Scientist: This site on a DUF6973 domain-containing protein from Mycobacteriaceae mixes nonpolar side chains with charged ones, across both helices and loops. How does a minibinder cover the greasy parts while leaving the charges either water or a partner?

The target sequence is: MSSRSGGRERLNQILAQYQVRDDPGGTVRRAEVGAEELTQTEMQMLLADAARIPEIRDIRDRASAEAVRRFPPPDGRQVDNETDAFRHTYGSALLTRSFGPDWASRFTSAHEGNPDNNRASRAMDLYNNEIGRSIALAHPDASPEAISDLAADAVLNGEAVVVGPDGVSLRWSASGNEV

The 65-residue starting binder is: GPKTDEELIEDVISLILFGGLTHEEYIEEVEEALRKVKDPFLRKLLEHLYRSFRIKLAAQRRAAQ

Predicted structure:
Amino acid sequence: MSSRSGGRERLNQILAQYQVRDDPGGTVRRAEVGAEELTQTEMQMLLADAARIPEIRDIRDRASAEAVRRFPPPDGRQVDNETDAFRHTYGSALLTRSFGPDWASRFTSAHEGNPDNNRASRAMDLYNNEIGRSIALAHPDASPEAISDLAADAVLNGEAVVVGPDGVSLRWSASGNEV
Amino acid sequence: GPKTDEELIEDVISLILFGGLTHEEYIEEVEEALRKVKDPFLRKLLEHLYRSFRIKLAAQRRAAQ
């Protein structure tokens, strides 16, 4: 009944559907240490809710540390792989837990408006961010530790997406090259 | 040329998010920005950040006791 083409078809749908346009204001290139840049929309959201910035920083740091701990990156690379998928799923869940799903969706989507972001990485991040929001909504009383277990399960069970070795297609997490 | 008030606060926010500093170091960065930023609204945002990091520092010190 189902075939490998059915699994590839869903991944192609995700690649097409989970997209945002380049931020019309580009990025705010202010970080002295910056491997990463904030989009103009992202900065405007932070300025509008400046009281949240210390907690957002804590969530970002926690998600990064937990991602390396649970999914040690191959050769230290933390982009487009299971480390990255966990970080987005977990970080998005924690943002949802703290600030609700609407704000978390807008903020993480604004982040993906970086013009340097490629199409596959953007779709990966947006899709995995949605998984994270769903986890938090389904488990409103869960601790950050419990949310980490749930996000890790999603990645290990092939429910998240990563970018394949060609850099342009998606594959299911923890699947190798299987769809 | 010299940075605008907006550029100064954007630098601080980016540093807070990406800089990997201690709470004490973040407080120092916010204090430095408060010495330069003149816009009353942006000063109010910086004062709020200052109080937030002071609260986090105090909590951190209690947990270390």
């Amino acid at each position: 009944m189902s075939s490998r083409s059915g699994g590839r078809e869903r991944l192609n749908q995700i690649l097409a559907q989970y997209q945002v346009r380049d931020d019309p204001g580009g990025t705010v290139r202010r970080a002295e240490v910056g491997a990463e840049e904030l989009t103009q929309t992202e900065m405007q959201m932070l300025l509008a809710d400046a009281a949240r910035i210390p907690e957002i920083r804590d969530i970002r740091d926690r998600a990064s540390a937990e991602a390396v701990r649970r999914f040690p990156p191959p050769d230290g690379r933390q982009v487009d792989n299971e480390t990255d998928a966990f970080r987005h799923t977990y970080g998005s869940a924690l943002l949802t837990r703290s600030f609700g799903p609407d704000w978390a969706s807008r903020f993480t989507s604004a982040h993906e408006g970086n013009p340097d972001n490629n199409r596959a990485s953007r779709a990966m991040d947006l899709y995995n961010n949605e998984i994270g929001r769903s986890i938090a909504l389904a488990h409103p009383d869960a601790s950050p530790e419990a949310i980490s277990d749930l996000a890790a399960d999603a990645v290990l069970n092939g429910e998240a997406v990563v970018v394949g070795p060609d850099g342009v297609s998606l594959r299911w997490s923890a699947s190798g090259n299987e769809v | 040329g010299p940075k605008t008030d907006e550029e100064l606060i954007e630098d601080v926010i980016s540093l807070i998010l990406f800089g990997g500093l201690t709470h004490e170091e973040y407080i120092e960065e916010v204090e430095e920005a408060l010495r330069k930023v003149k816009d009353p609204f942006l000063r109010k945002l910086l004062e709020h950040l200052y109080r937030s990091f002071r609260i986090k520092l105090a909590a951190q010190r209690r947990a270390a006791q």

Colleague: We can compare variants, each made from the best design so far. All structures and outcomes here are computed, reflecting predicted interface quality with no experiment behind them.

Scientist: What does E6->R do in the binder's first helix?

Colleague: It is predicted to boost binding, and it carries forward. Glutamate has no steady contact, whereas arginine lies against target L47, probably using the nonpolar stretch of its long side chain. Farther away, a backbone hydrogen bond appears between binder L21 and target R57.

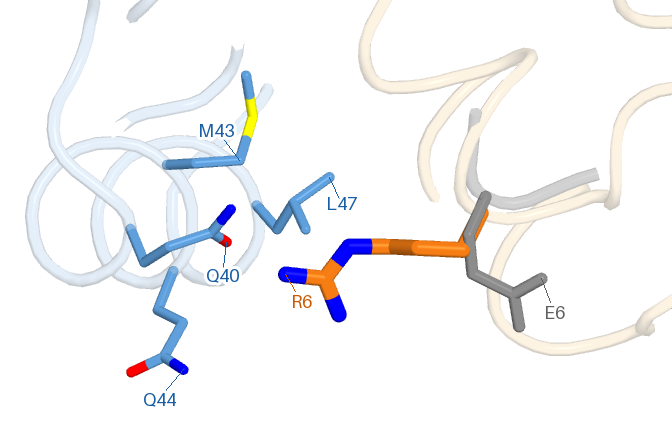
Binder E6->R beside target Q40, M43, Q44 and L47, with the old side chain gray, the new one orange and target residues blue. The close-ups each come from a single predicted structure, whose polar contacts are dashed; the text follows the consensus of the predictions, so the two can differ.

Scientist: And I13->W, along the same helix?

Colleague: That underperforms badly in silico, so I13 stays. Isoleucine nestles among target M43, L46, L47 and I53, while the tryptophan variant cannot be placed on the target with confidence. The likely reason is that its double ring is too large for this nonpolar hollow.

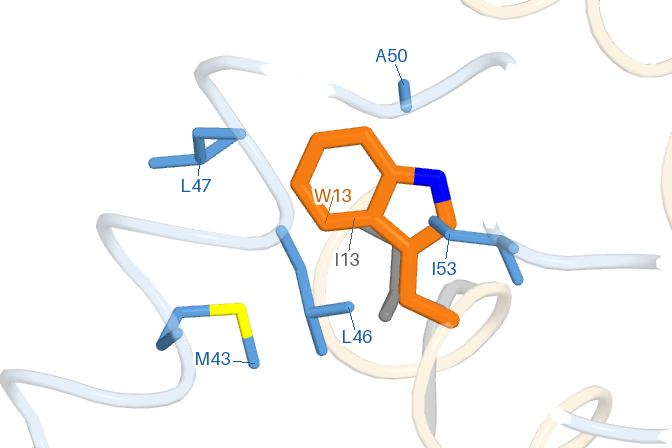
Binder I13->W with target M43, L46, L47 and I53.

Scientist: What about S14->M, next door?

Colleague: It comes out far ahead in the prediction and becomes the best design so far. Serine touches only target R30; methionine also reaches V28, R29, L38 and M43. A long, flexible, nonpolar chain seems to fill the space between the target's loop and helix. Binder E7 gains a backbone hydrogen bond to R30, though some contacts go, including the one from binder L21 to target R57.

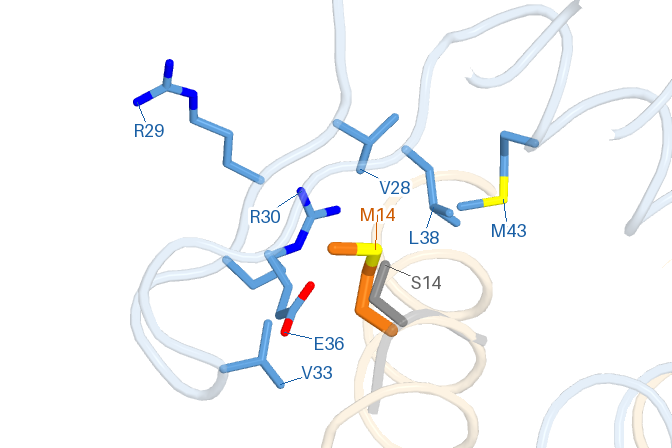
Binder S14->M with target V28, R29, R30, L38 and M43.

Scientist: How does F18->T fare, toward the end of that helix?

Colleague: It is predicted to diminish binding and is dropped. The phenylalanine ring rests against target V33, E36, L38 and R60, while threonine meets only G34. Binder M14 also loses target V28 and R29. Threonine is presumably too short to span the surface that the ring covers.

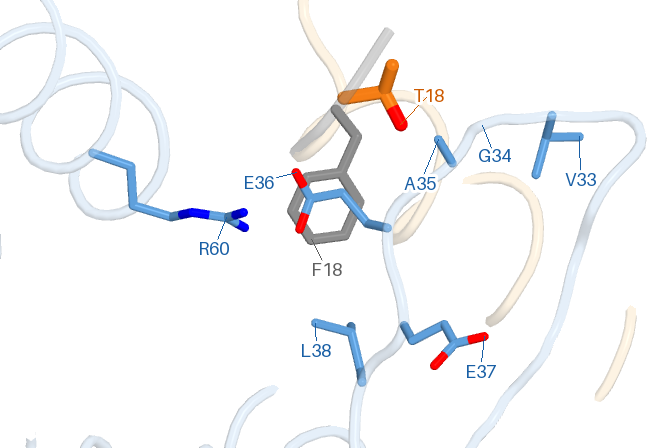
Binder F18->T with target V33, G34, E36, L38 and R60.

Scientist: Back at position 14, what happens with M14->H?

Colleague: The variant comes out behind in the prediction, so methionine remains. Histidine hydrogen-bonds to the backbone of target E36 and still touches L38, but gives up methionine's other partners. The salt bridge from binder E10 to target R30 goes too. The new polar bond apparently cannot repay those losses.

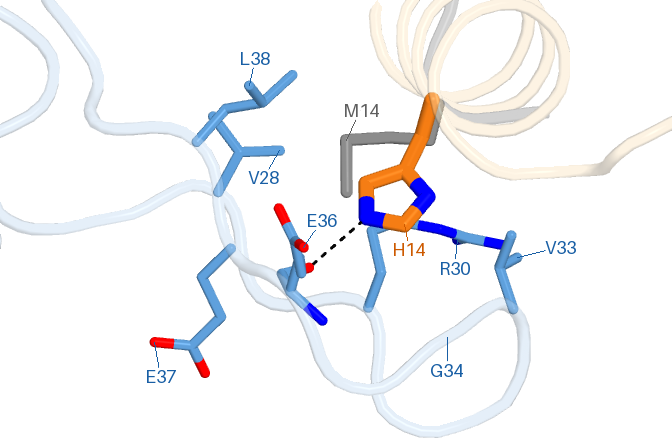
Binder M14->H with target V28, R30, E36 and L38.

Scientist: Suppose I13->V and F18->M come together.

Colleague: The pair underperforms in silico, and neither is kept. Valine holds on to target M43 and I53 but loses L47. Methionine at 18 meets target V33 and G34, leaving E36, L38 and R60. Binder E10 again loses its salt bridge. Both changes trim nonpolar bulk, but their shares of the cost cannot be separated.

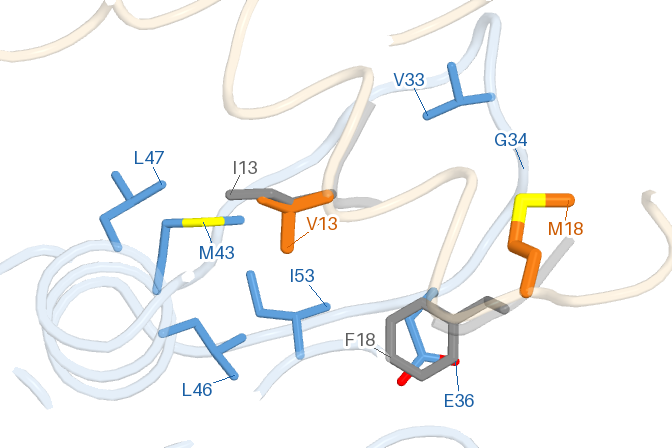
Binder I13->V and F18->M with target V33, G34, M43, L47 and I53.

Scientist: What of I9->V in the first helix, with L45->V in the third?

Colleague: Together they outperform the best design so far in silico, and both carry forward. Position 9 goes from resting on target L47 to grazing it, while position 45 retains target L47 and A50. Binder F41 now reaches L47, and binder H48 reaches A50. Shorter side chains may let the third helix settle closer, though neither change can be credited alone.

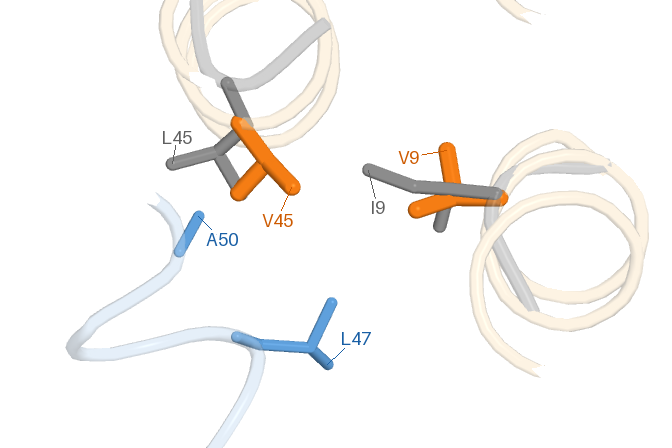
Binder I9->V and L45->V with target L47 and A50.

Scientist: And F41->D with L49->F, both in the third helix?

Colleague: That combination is predicted to diminish binding and is set aside. Aspartate loses the contact that F41 makes with target L47, and binder V45 loses L47 as well. Phenylalanine at 49 adds target A50 and P54 to I53, yet binder R6 loses a hydrogen bond to target Q40. Uncovering L47 or wedging in a ring could each be responsible.

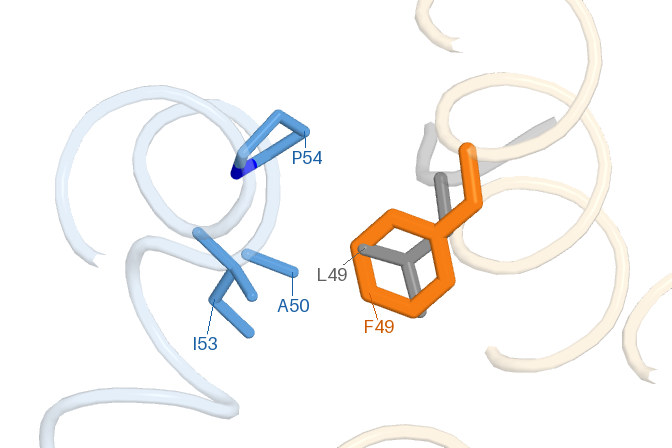
Binder L49->F with target A50, I53 and P54.

Scientist: How about H23->Y in the second helix, with F53->L in the third?

Colleague: This variant comes out ahead in the prediction, and both changes stay. Histidine only brushes target R57, whereas tyrosine hydrogen-bonds to target D58. Leucine at 53 keeps target P54 but lets go of R57. Elsewhere, binder L17 reaches target I56, and binder K56 no longer sits near the like charge of R57. The new bond and reduced repulsion plausibly help, but the result belongs to the pair.

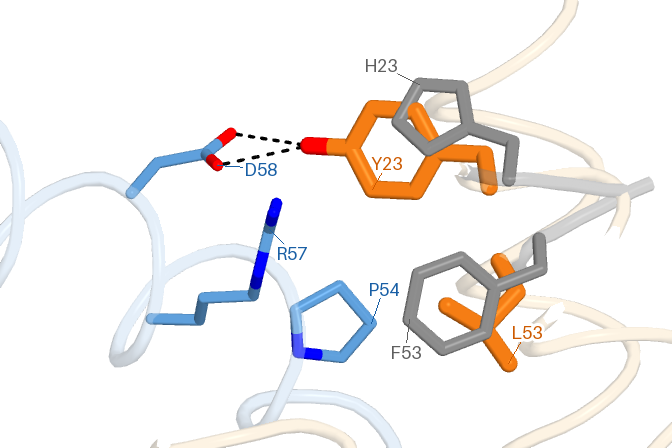
Binder H23->Y and F53->L with target P54, R57 and D58.

Scientist: What do H48->D and S52->E do to the third helix?

Colleague: They leave predicted binding about level and are not adopted. Position 48 still touches target A51, and position 52 still touches A51 and P54. Serine's hydrogen bond to the A51 backbone disappears, while binder I13 picks up target L47. Neither acid finds a charged partner, so both may remain largely in water.

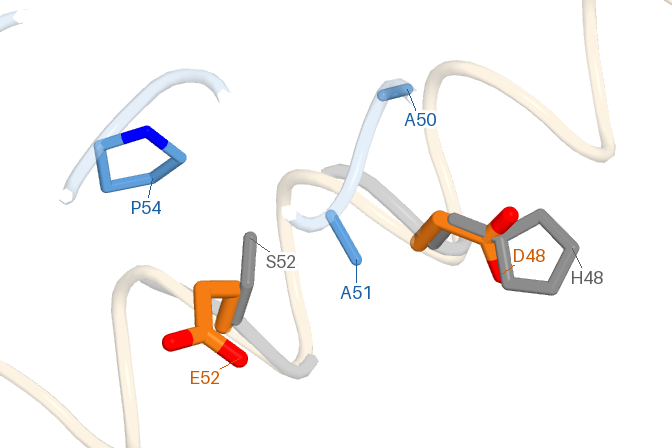
Binder H48->D and S52->E with target A50, A51 and P54.

Scientist: Returning to the first helix, what about R6->Y?

Colleague: It performs much the same in silico, so R6 stays. Both side chains lean on target L47, and tyrosine hydrogen-bonds to target Q44 in place of Q40. This suggests that a nonpolar body with a hydrogen-bond donor at its tip serves here, with or without positive charge.

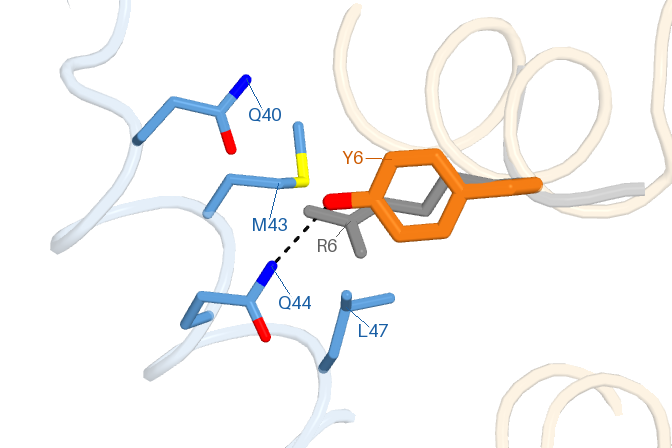
Binder R6->Y with target Q40, M43, Q44 and L47.

Scientist: And E10->I in that helix, combined with S52->I?

Colleague: The variant falls behind in the prediction and is discarded. Isoleucine at 10 keeps target M43 but loses V28 and the salt bridge to R30. At 52, it still touches target A51 and P54 but cannot make serine's hydrogen bond. Binder Y23 also loses its bond to target D58. Since the variant containing S52->E tolerates losing serine, I suspect position 10, though nothing isolates it.

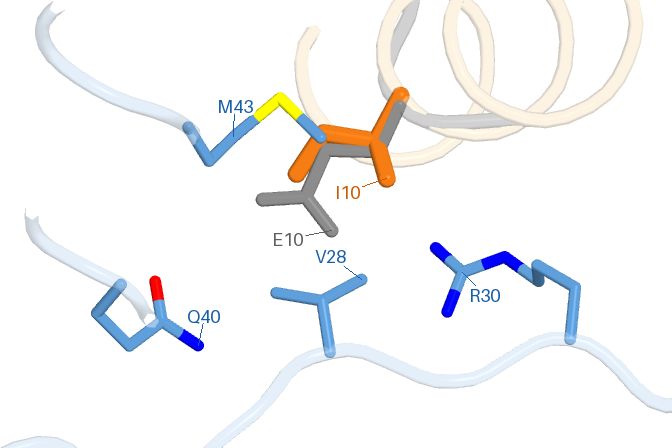
Binder E10->I with target V28, R30, Q40 and M43.

Scientist: What does F41->K do by itself?

Colleague: Predicted binding is essentially unchanged, and F41 is retained. In the best design so far, this ring only skims target L47, and lysine makes no lasting contact. There seems to be little to lose at this edge of the interface.

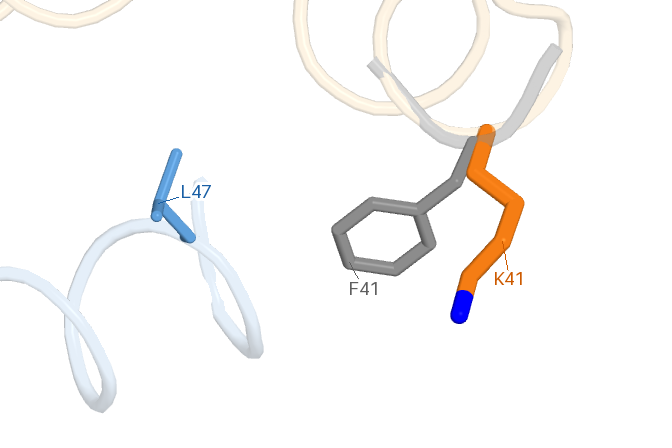
Binder F41->K with target L47.

Scientist: And lysine in the first helix, I13->K?

Colleague: That is predicted to diminish binding sharply, so it is rejected. Isoleucine sits against target M43 and I53; with lysine, no reliable bound arrangement emerges. Burying a charge among nonpolar residues is the likely penalty. Taken with tryptophan, it suggests that this position is sensitive to both size and polarity.

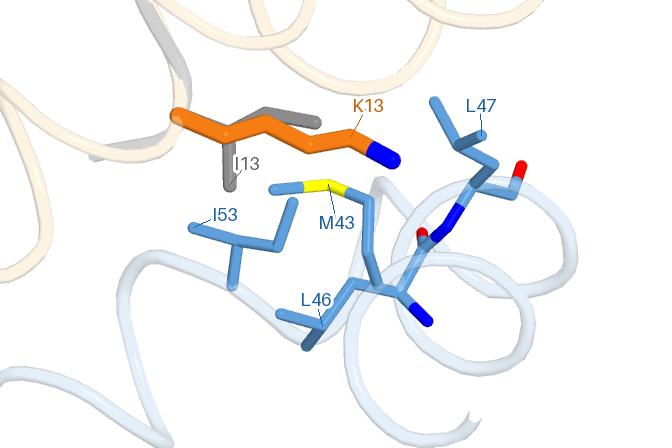
Binder I13->K, laid onto the earlier design's pose, with target M43, L46, L47 and I53.

Scientist: How does L15->F in the first helix do alongside L49->F?

Colleague: The pair comes out far behind in the prediction, and both leucines stay. Position 15 goes from scarcely meeting target V33 to lying against E32 and V33. Position 49 keeps target I53 but loses P54. Binder I16 loses I53, and binder S52 its bond to target A51. Both variants containing F49 fall behind, which makes it a suspect, but it never appears alone, and these contacts do not fully explain so large a drop.

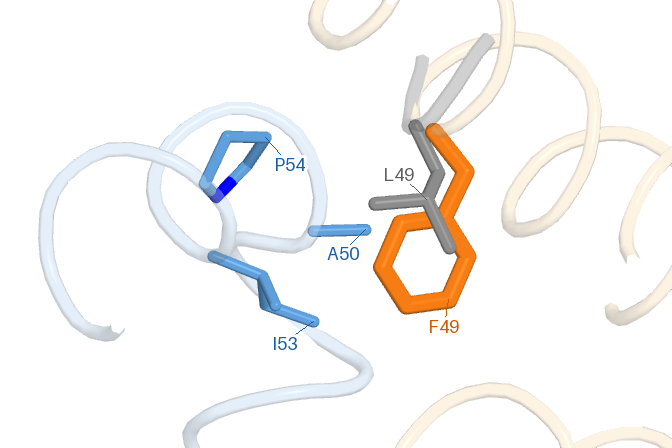
Binder L49->F with target A50, I53 and P54.

Scientist: What about L49->I on its own?

Colleague: It roughly ties in silico, so L49 remains. Isoleucine keeps target I53 and exchanges P54 for A50. An aliphatic side chain of the same size appears to do the same job.

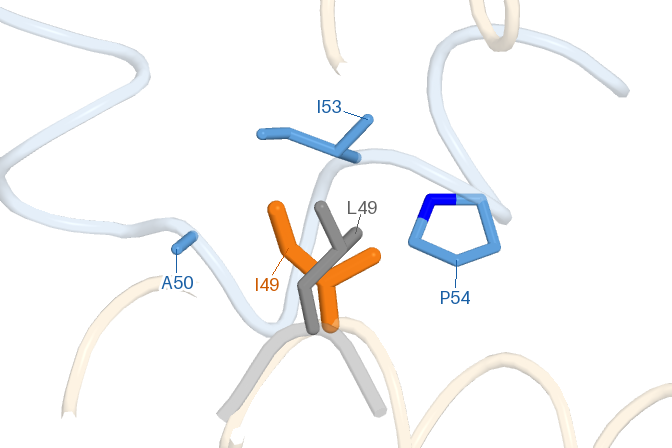
Binder L49->I with target A50, I53 and P54.

Scientist: And Y23->E together with V45->R?

Colleague: They make little difference to predicted binding, and neither is taken up. Glutamate trades the hydrogen bond to target D58 for a salt bridge with target R57, but sits near D58's negative charge. Arginine preserves the contact with target L47 and hydrogen-bonds to its backbone. Binder I16 loses its backbone bond to R57, and binder L17 loses target I56. Gains and losses may cancel.

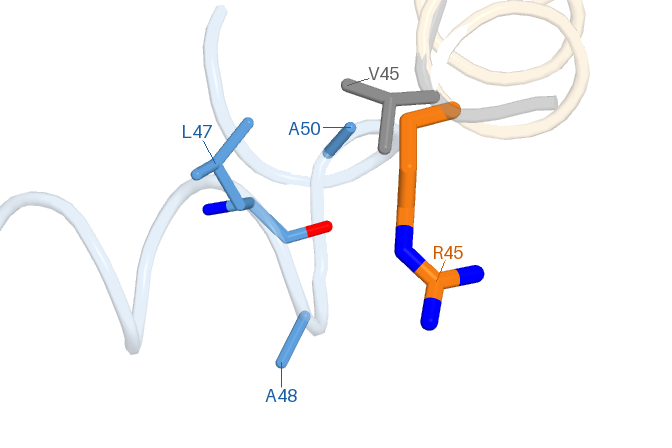
Binder V45->R with target L47, A48 and A50.

Scientist: Which design is best overall?

Colleague: The one carrying E6->R, I9->V, S14->M, H23->Y, L45->V and F53->L. It far outperforms the start in silico, and its interface is predicted with confidence.

Its sequence is: GPKTDRELVEDVIMLILFGGLTYEEYIEEVEEALRKVKDPFLRKVLEHLYRSLRIKLAAQRRAAQ

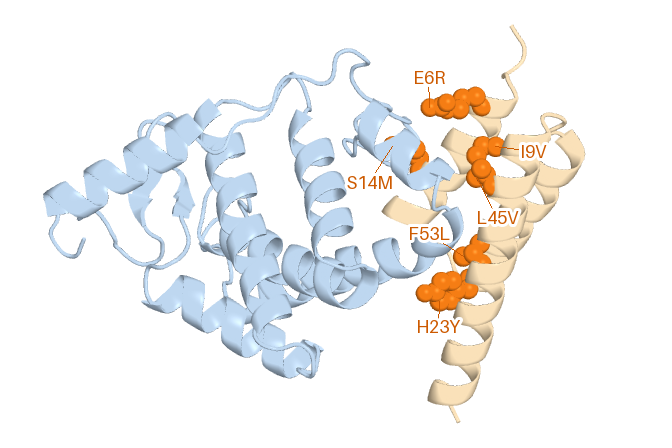
The whole final complex, with the target pale blue, the binder pale orange and side chains that differ from the start as orange spheres.

Scientist: So what does this target want from a binder?

Colleague: The predictions favor a closely fitted nonpolar face on the first helix. Binder 13 suits a medium aliphatic side chain against target M43 and I53. Binder 14 suits a long, flexible one reaching from target V28 and R30 to L38 and M43. Binder 18 suits an aromatic ring across target V33, E36, L38 and R60. Binder I16 and L17 extend this face, though no variant changes them.

Around it, the favored design pairs binder E10 and D11 with target R30, binder R6 with target Q40, binder Y23 with target D58, and binder K56 with target E55 and D58. On the third helix, modest aliphatic residues at 45, 49 and 53 cover target L47, I53 and P54. Variants with charges at binder 41, 45, 48 or 52 can hold level, but show no gain.

The predictions argue against great bulk or charge at 13, and against shorter polar residues at 14 and 18. Less certainly, because the changes come in pairs, they also disfavor removing the acid at 10 or putting rings at 15 and 49.